# Designing a minibinder against a Mycolicibacterium epimerase/dehydratase

An arginine stood out on one helix of the target site, offering a charged tip and a long aliphatic stem beside a patch of isoleucine and leucine. A β-strand and a second helix formed most of the remaining surface. The target was an NAD-dependent epimerase/dehydratase family protein from Mycolicibacterium sp., possibly a single domain of it.

Target sequence: MGDKVIVTGGAGVIGQAICRRLVGSCYRPIAADLPDALRANDFSDGHMDVVAMDVADRESVQSAVGSVVADG

Starting minibinder, 90 residues: SDFKFEALDENGNVLKSVEVGSEDREELLKQAKAIMDAPLKNKEIIVQISSSKEKGIITVVVNSPKGVIVREFKNLEDAAEFIVEALKNQ

Here is the predicted structure of the unmutated complex.
């Protein structure tokens, strides 16, 4: 049902709230953040997809976006 | 000094430029440049969220095949509403 939306900073307090709002609006948010941030925040209660991404690193962004696109 | 984000169409032609003229946005500009260089012109939508505790603002970048929109909000609810509306209009 929901289109995928990559949310950078998604492991942060504001990003998680945005992701929850997107789920409530029938989107499929994918929380993109640094590996340490993703590990420090438990996403299991929301069943939220995550992807490791360093937004300051062009190659990391390209790899993360490519992974999300390939996974449909 | 000012920075520009250029929104591209599906063929790579510039549709419009968005200027970001604040040093307070330097981190957002670095992140947005990385995202604009990514292959998201391939029909994916990326929402970038950044905040400044010093300014009390939330900056939202919606990057999509139709272009880049940058907005600032003082609260989460307005930011979320904008994101949902922007996604509906893609």
């Amino acid at each position: 049902m929901g289109d995928k939306v990559i949310v950078t900073g998604g492991a942060g307090v504001i990003g998680q709230a945005i992701c929850r709002r997107l789920v409530g609006s029938c989107y499929r948010p994918i929380a993109a953040d640094l590996p340490d941030a993703l590990r420090a925040n438990d996403f299991s209660d929301g069943h939220m997809d995550v992807v490791a991404m360093d937004v300051a690193d062009r190659e990391s962004v390209q790899s993360a976006v490519g992974s999300v696109v390939a996974d449909g | 000094s000012d920075f520009k984000f250029e929104a591209l169409d599906e063929n790579g032609n510039v549709l419009k430029s968005v200027e970001v003229g604040s040093e307070d946005r330097e981190e957002l500009l670095k992140q947005a440049k990385a995202i604009m260089d990514a292959p998201l012109k391939n029909k994916e939508i990326i929402v970038q969220i950044s905040s400044s505790k010093e300014k009390g603002i939330i900056t939202v970048v919606v990057n999509s095949p139709k272009g880049v929109i940058v907005r600032e909000f003082k609260n989460l609810e307005d930011a979320a509403e904008f994101i949902v509306e922007a996604l509906k209009n893609q």

All structures were computed, and every effect came from comparing predicted interfaces rather than from measurement. Each candidate was compared with the parent, the best design up to that point. Residues below are the binder's unless assigned to the target.

## A80L

Assessed against the start, A80L was predicted to bind about equally well. Neither design could be placed reliably on the target, so enlarging this helix 2 side chain was not enough to define an interface. The start remained the parent.

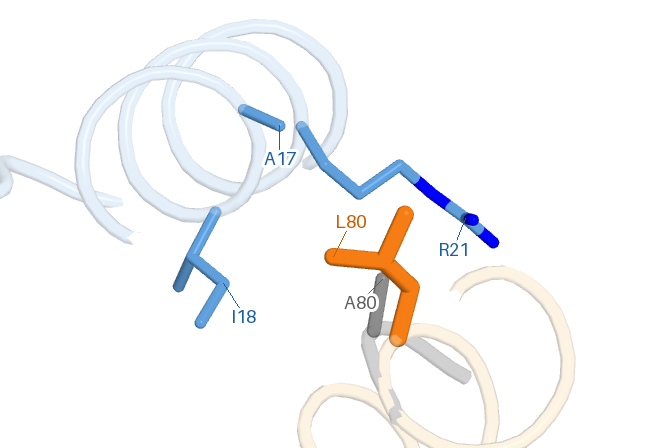
A80L near target A17, I18 and R21, with the old side chain gray, the new one orange and target residues blue. In every panel, a dashed line is a polar contact in that particular model; the text goes by what most predictions agree on, which may be fewer bonds.

## A38M/I46L/Q48N/I49S

The predicted binding outlook for A38M/I46L/Q48N/I49S was negative. These loop and strand 2 changes left the placement uncertain, with no dependable contacts to explain the decline. They were dropped.

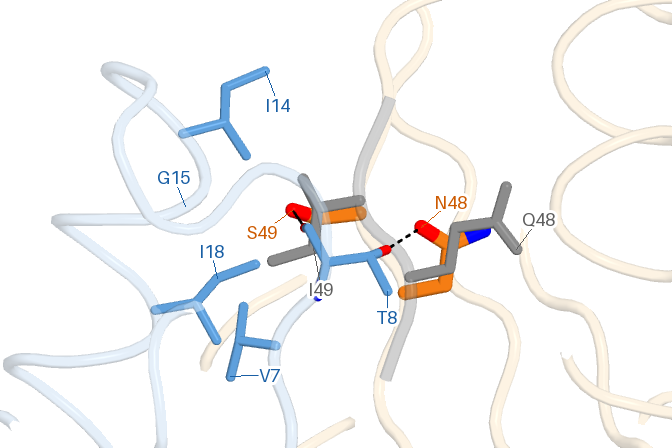
I49S and Q48N with target V7, T8, I14, G15 and I18.

## E27A/K33E/I46V/A80F

The modelled effect of E27A/K33E/I46V/A80F on binding was favorable, and this candidate became the parent. A defined interface appeared. On helix 1, E33 formed a salt bridge with target R58, which lysine might have repelled. V46 on strand 2 rested against target I6, F80 covered target R21 and L22, and A27 made no consistent contact. No single change could be given the credit.

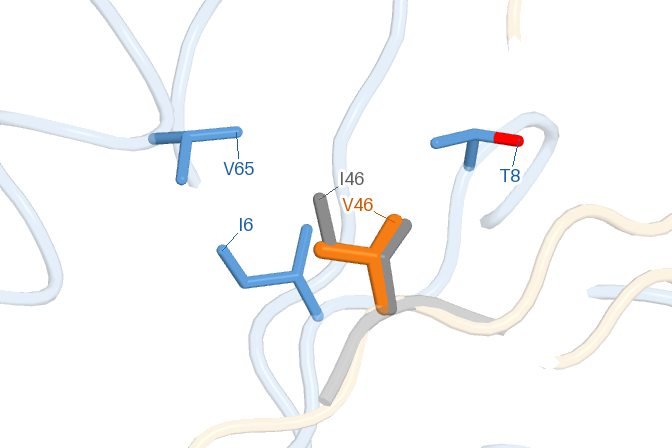
I46V with target I6, T8 and V65.

## D2S/D37E/I49H/S51F

Computed binding for D2S/D37E/I49H/S51F was essentially unaltered, so the parent stayed. E37 on helix 1 kept the salt bridge to target R58 and added a hydrogen bond to target Q62. On strand 2, H49 engaged target T8, I14 and I18 much as isoleucine had, while F51, like serine, only grazed target I14. Position 2 stayed out of contact. Losses elsewhere, including L76 against target I18 and R21, may have offset any gain.

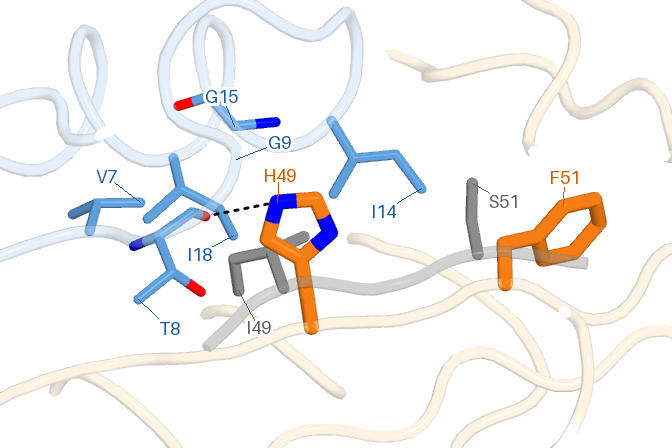
I49H and S51F with target T8, I14, G15 and I18.

## V46I/V47L/L76G/L87F

V46I/V47L/L76G/L87F was predicted to underperform the parent by a wide margin and was discarded. The binder no longer docked reliably. In the parent, V46 had touched target I6, V47 had paired its backbone with target I6 and T8, L76 had lain against target A17, I18 and R21, and L87 had met target V5 and Y27. Crowding at the strand or a helix weakened by glycine could each have contributed.

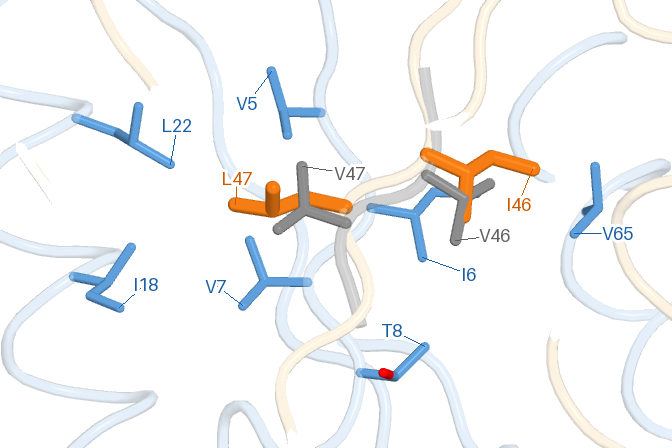
V47L and V46I with target V5, I6, T8 and I18.

## P39I

For P39I, the binding forecast was negative, and proline was retained. This loop residue had rested on target G66, whereas isoleucine found no steady partner. Neighboring A38, L40 and K41 also lost contacts, suggesting that proline's rigidity helped position the loop.

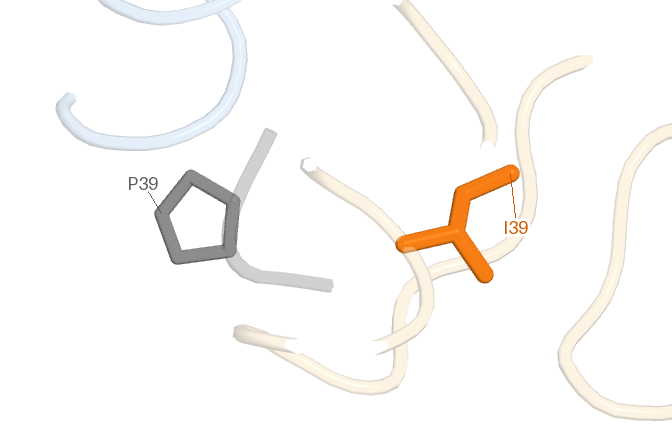
P39I, with the old binder laid onto the new pose and no target residue near enough to draw.

## L40F/F80L

The predicted effect of L40F/F80L on binding was unfavorable, and the pair was set aside. In the loop, F40 lost leucine's contact with target V65. L80 kept target R21 but exchanged target L22 for I18. Contacts with target V61, Q62 and T8 also disappeared, though this candidate alone could not show which change was responsible.

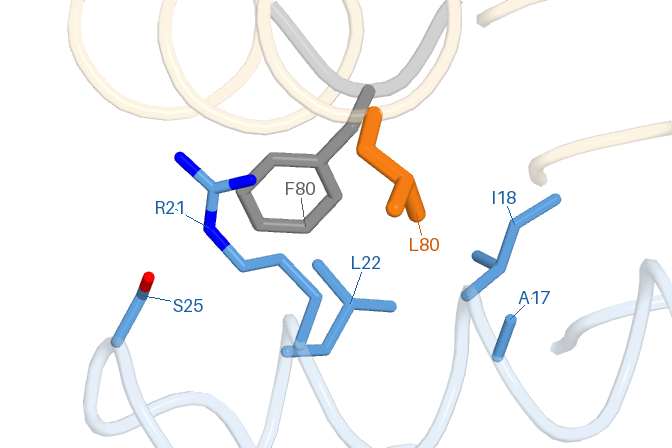
F80L with target I18, R21 and L22.

## E44G

Computation gave E44G about the same binding as the parent, which was kept. Glutamate had leaned on target V69, and glycine scarcely reached it. The side chain at this loop position therefore seemed to contribute little.

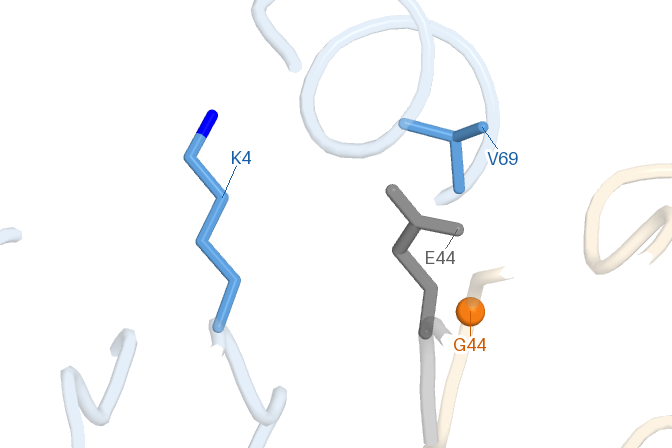
E44G with target K4 and V69.

## A34V/D37S/K41I/K88S

A34V/D37S/K41I/K88S was expected to perform like the parent and was not adopted. V34 preserved packing against target R58 and V61, as I41 did against target V69. S37 replaced the salt bridge to target R58 with a hydrogen bond, while S88 turned a glancing contact with target Y27 into a hydrogen bond. Gains and losses may have balanced.

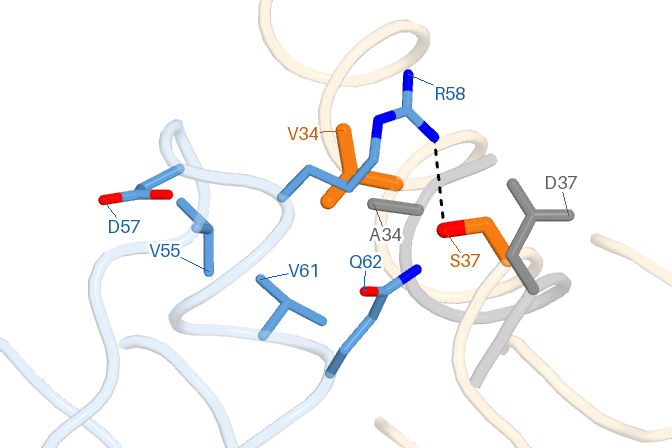
A34V and D37S with target R58, V61 and Q62.

## E44A/I49H

The modelled binding outlook for E44A/I49H was positive, and both changes were carried forward. A44 only brushed target V65 and V69. H49 retained a hydrogen bond to the backbone of target T8 and packing against target I14 and I18, and its ring also reached target G15. A flat ring can lie close to a helix where glycine leaves room. However, I49H had already appeared in a neutral candidate, so the benefit could not be assigned to it alone.

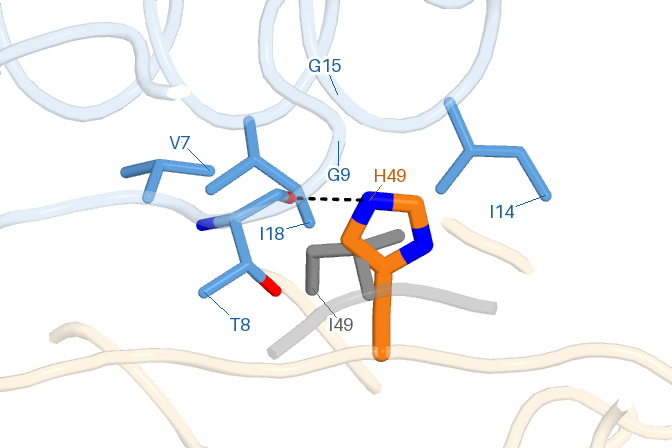
I49H with target T8, I14, G15 and I18.

## F80L

On its own, F80L had a favorable predicted effect on binding and entered the parent. Phenylalanine had contacted only target R21 in this background, while leucine reached target I18 as well. V47 also gained contact with target I18, and V84 with target R21, suggesting that the smaller side chain let the surfaces settle together. The earlier decline with L40F/F80L thus probably reflected L40F or the different parent.

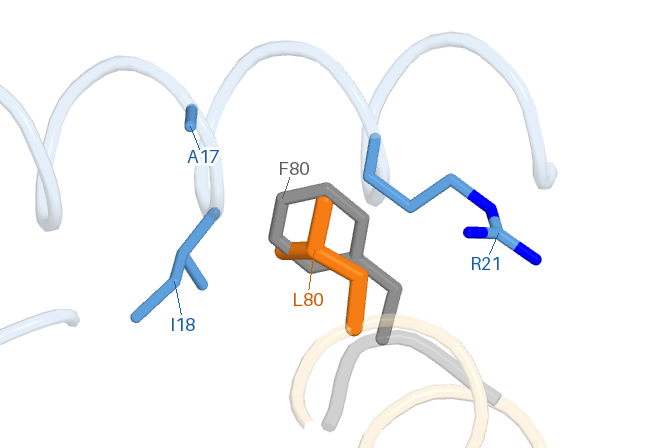
F80L with target A17, I18 and R21.

## E33D/V46K/L76K/K88E

Computed binding for E33D/V46K/L76K/K88E was far weaker, and the parent stood. No reliable placement remained. V46K put a charge where valine had packed against target I6, a plausible cause because burying lysine is costly. L76K also brought charge near target I14 and A17. E33 and K88 had only skimmed target R58 and Y27, respectively. The individual effects were not separated.

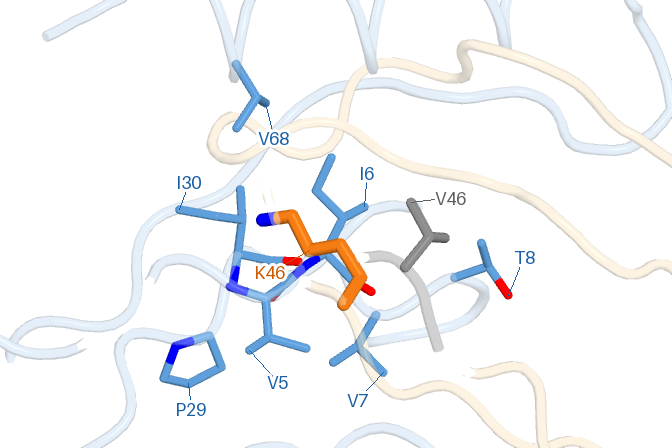
V46K laid onto the earlier design's pose, with target V5, I6, V7 and T8.

## I45P

Assessed alone, I45P was predicted to match the parent, so isoleucine stayed. Just before strand 2, proline preserved the backbone hydrogen bond with target I6; although it lacks an amide hydrogen, its carbonyl can still accept one. Packing against target V5 was lost, perhaps compensated by new loop contacts such as A44 with target K4.

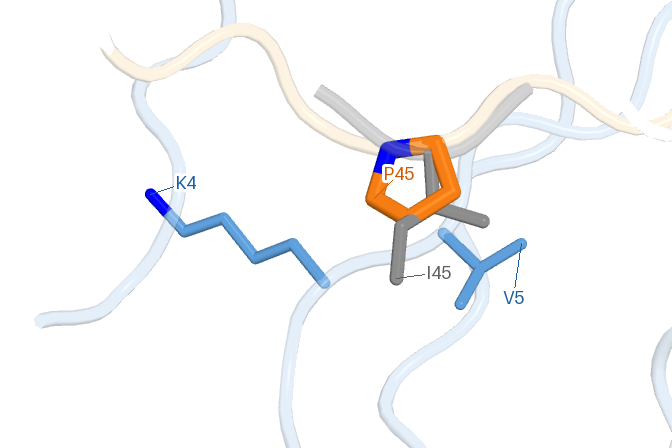
I45P with target K4 and V5.

## F3Y/L80F

The binding forecast for F3Y/L80F was strongly negative, and neither change was kept. Position 3 had no lasting target contact in either form. Restoring F80 traded target I18 for L22 while keeping target R21. Given the isolated benefit of F80L, this reversal was the likelier cause, though an indirect effect of Y3 remained possible.

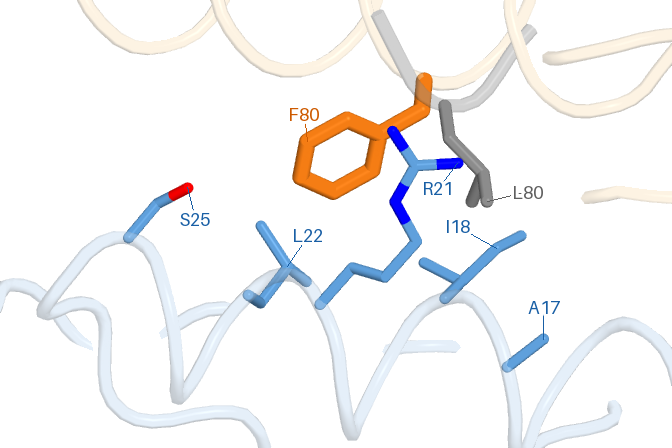
L80F with target I18, R21 and L22.

## D37V/V47I

The modelled effect of D37V/V47I on binding was highly unfavorable, and the candidate was rejected. V37 lost the salt bridge to target R58. I47 merely packed against target T8, where valine had made backbone hydrogen bonds with target I6 and T8 and touched target I18. The binder shifted, and A44 now paired with target I6. Either the missing charge or the extra bulk might have displaced the strand.

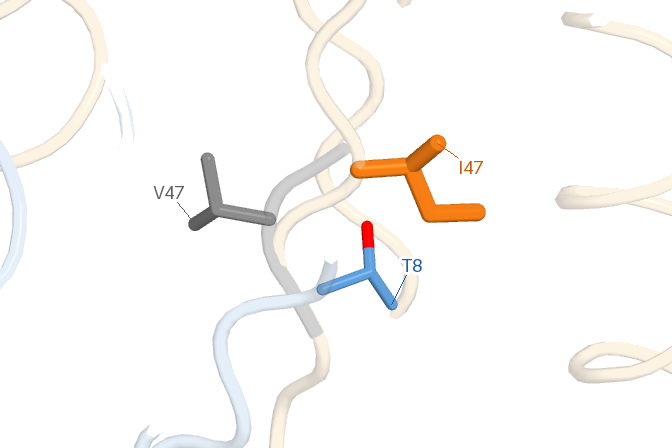
V47I with target T8, the old binder laid onto the new pose.

## L29F/I45P/S51F/K88R

Computation gave L29F/I45P/S51F/K88R tighter binding, making it the new parent. F51 packed against target I14, which serine had hardly reached. P45 kept the backbone bond to target I6, R88 lightly touched target S25 and Y27, and position 29 stayed off the interface. Better burial of target I14 was a plausible explanation, but S51F was never isolated and had earlier been part of a neutral candidate.

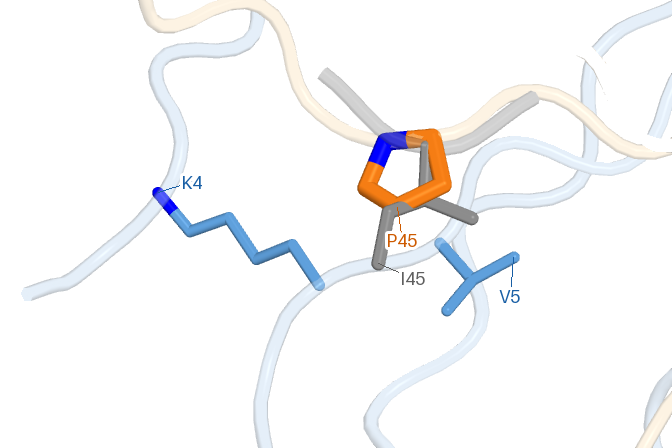
I45P beside target K4 and V5.

## Q31W/L80A/E81P/V84E

Q31W/L80A/E81P/V84E was predicted to fall far short of the parent and was dropped. W31 kept contact with target V55 and added target T8, but A80 no longer reached target I18. E84 hydrogen-bonded to target S25 while giving up valine's packing against target R21. P81 lost a faint contact with that arginine and may have distorted helix 2. Poorer packing along this helix probably outweighed the added contacts.

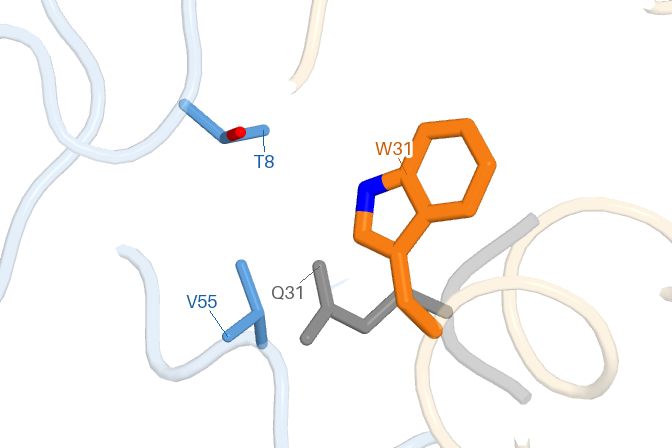
Q31W with target T8 and V55.

## The final design

The best design came from the L29F/I45P/S51F/K88R candidate and differed from the start by E27A/L29F/K33E/E44A/I45P/I46V/I49H/S51F/A80L/K88R. It had a confidently modelled interface and far better predicted binding than the start.

Final sequence: SDFKFEALDENGNVLKSVEVGSEDREALFKQAEAIMDAPLKNKAPVVQHSFSKEKGIITVVVNSPKGVIVREFKNLEDALEFIVEALRNQ

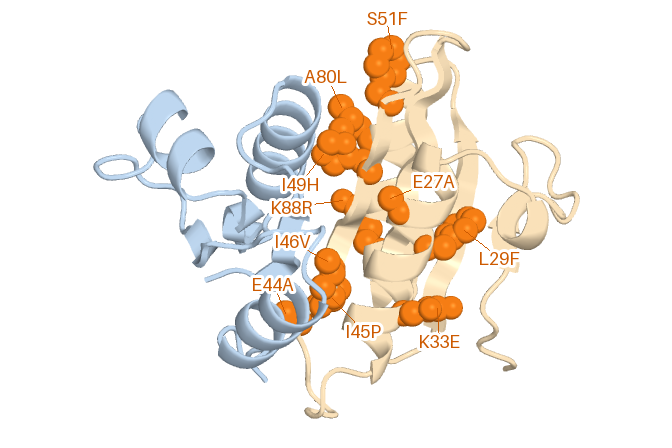
The final complex, with the target pale blue, the binder pale orange and side chains that differ from the start as orange spheres.

## What this target wanted from a binder

The predictions favored a binder strand paired with the target's strand, through backbone hydrogen bonds from positions 45 and 47 to target I6 and T8. Compact valines suited positions 46 and 47. Farther along, the best design placed rings at 49 and 51, both against target I14, with H49 also covering target G15 and I18.

On helix 2, they favored medium-sized aliphatic side chains. The clearest evidence was for leucine at 80, spanning target I18 and R21. I83, V84 and L87 extended this hydrophobic face, while acidic E77 paired with the charge of target R21. Across the site, A34 packed against target R58 and V61, and D37 formed a salt bridge with target R58, although a candidate with valine and a hydrogen-bonding serine at these positions was tolerated. Proline was preferred to isoleucine at loop position 39.

Predicted binding fell in candidates that enlarged V47, put lysine at 46 and 76, made 37 hydrophobic, placed phenylalanine at 40, replaced L80 with alanine or phenylalanine, or introduced glycine or proline into helix 2. Because these changes arrived in combinations, each was a suspected liability rather than a demonstrated one.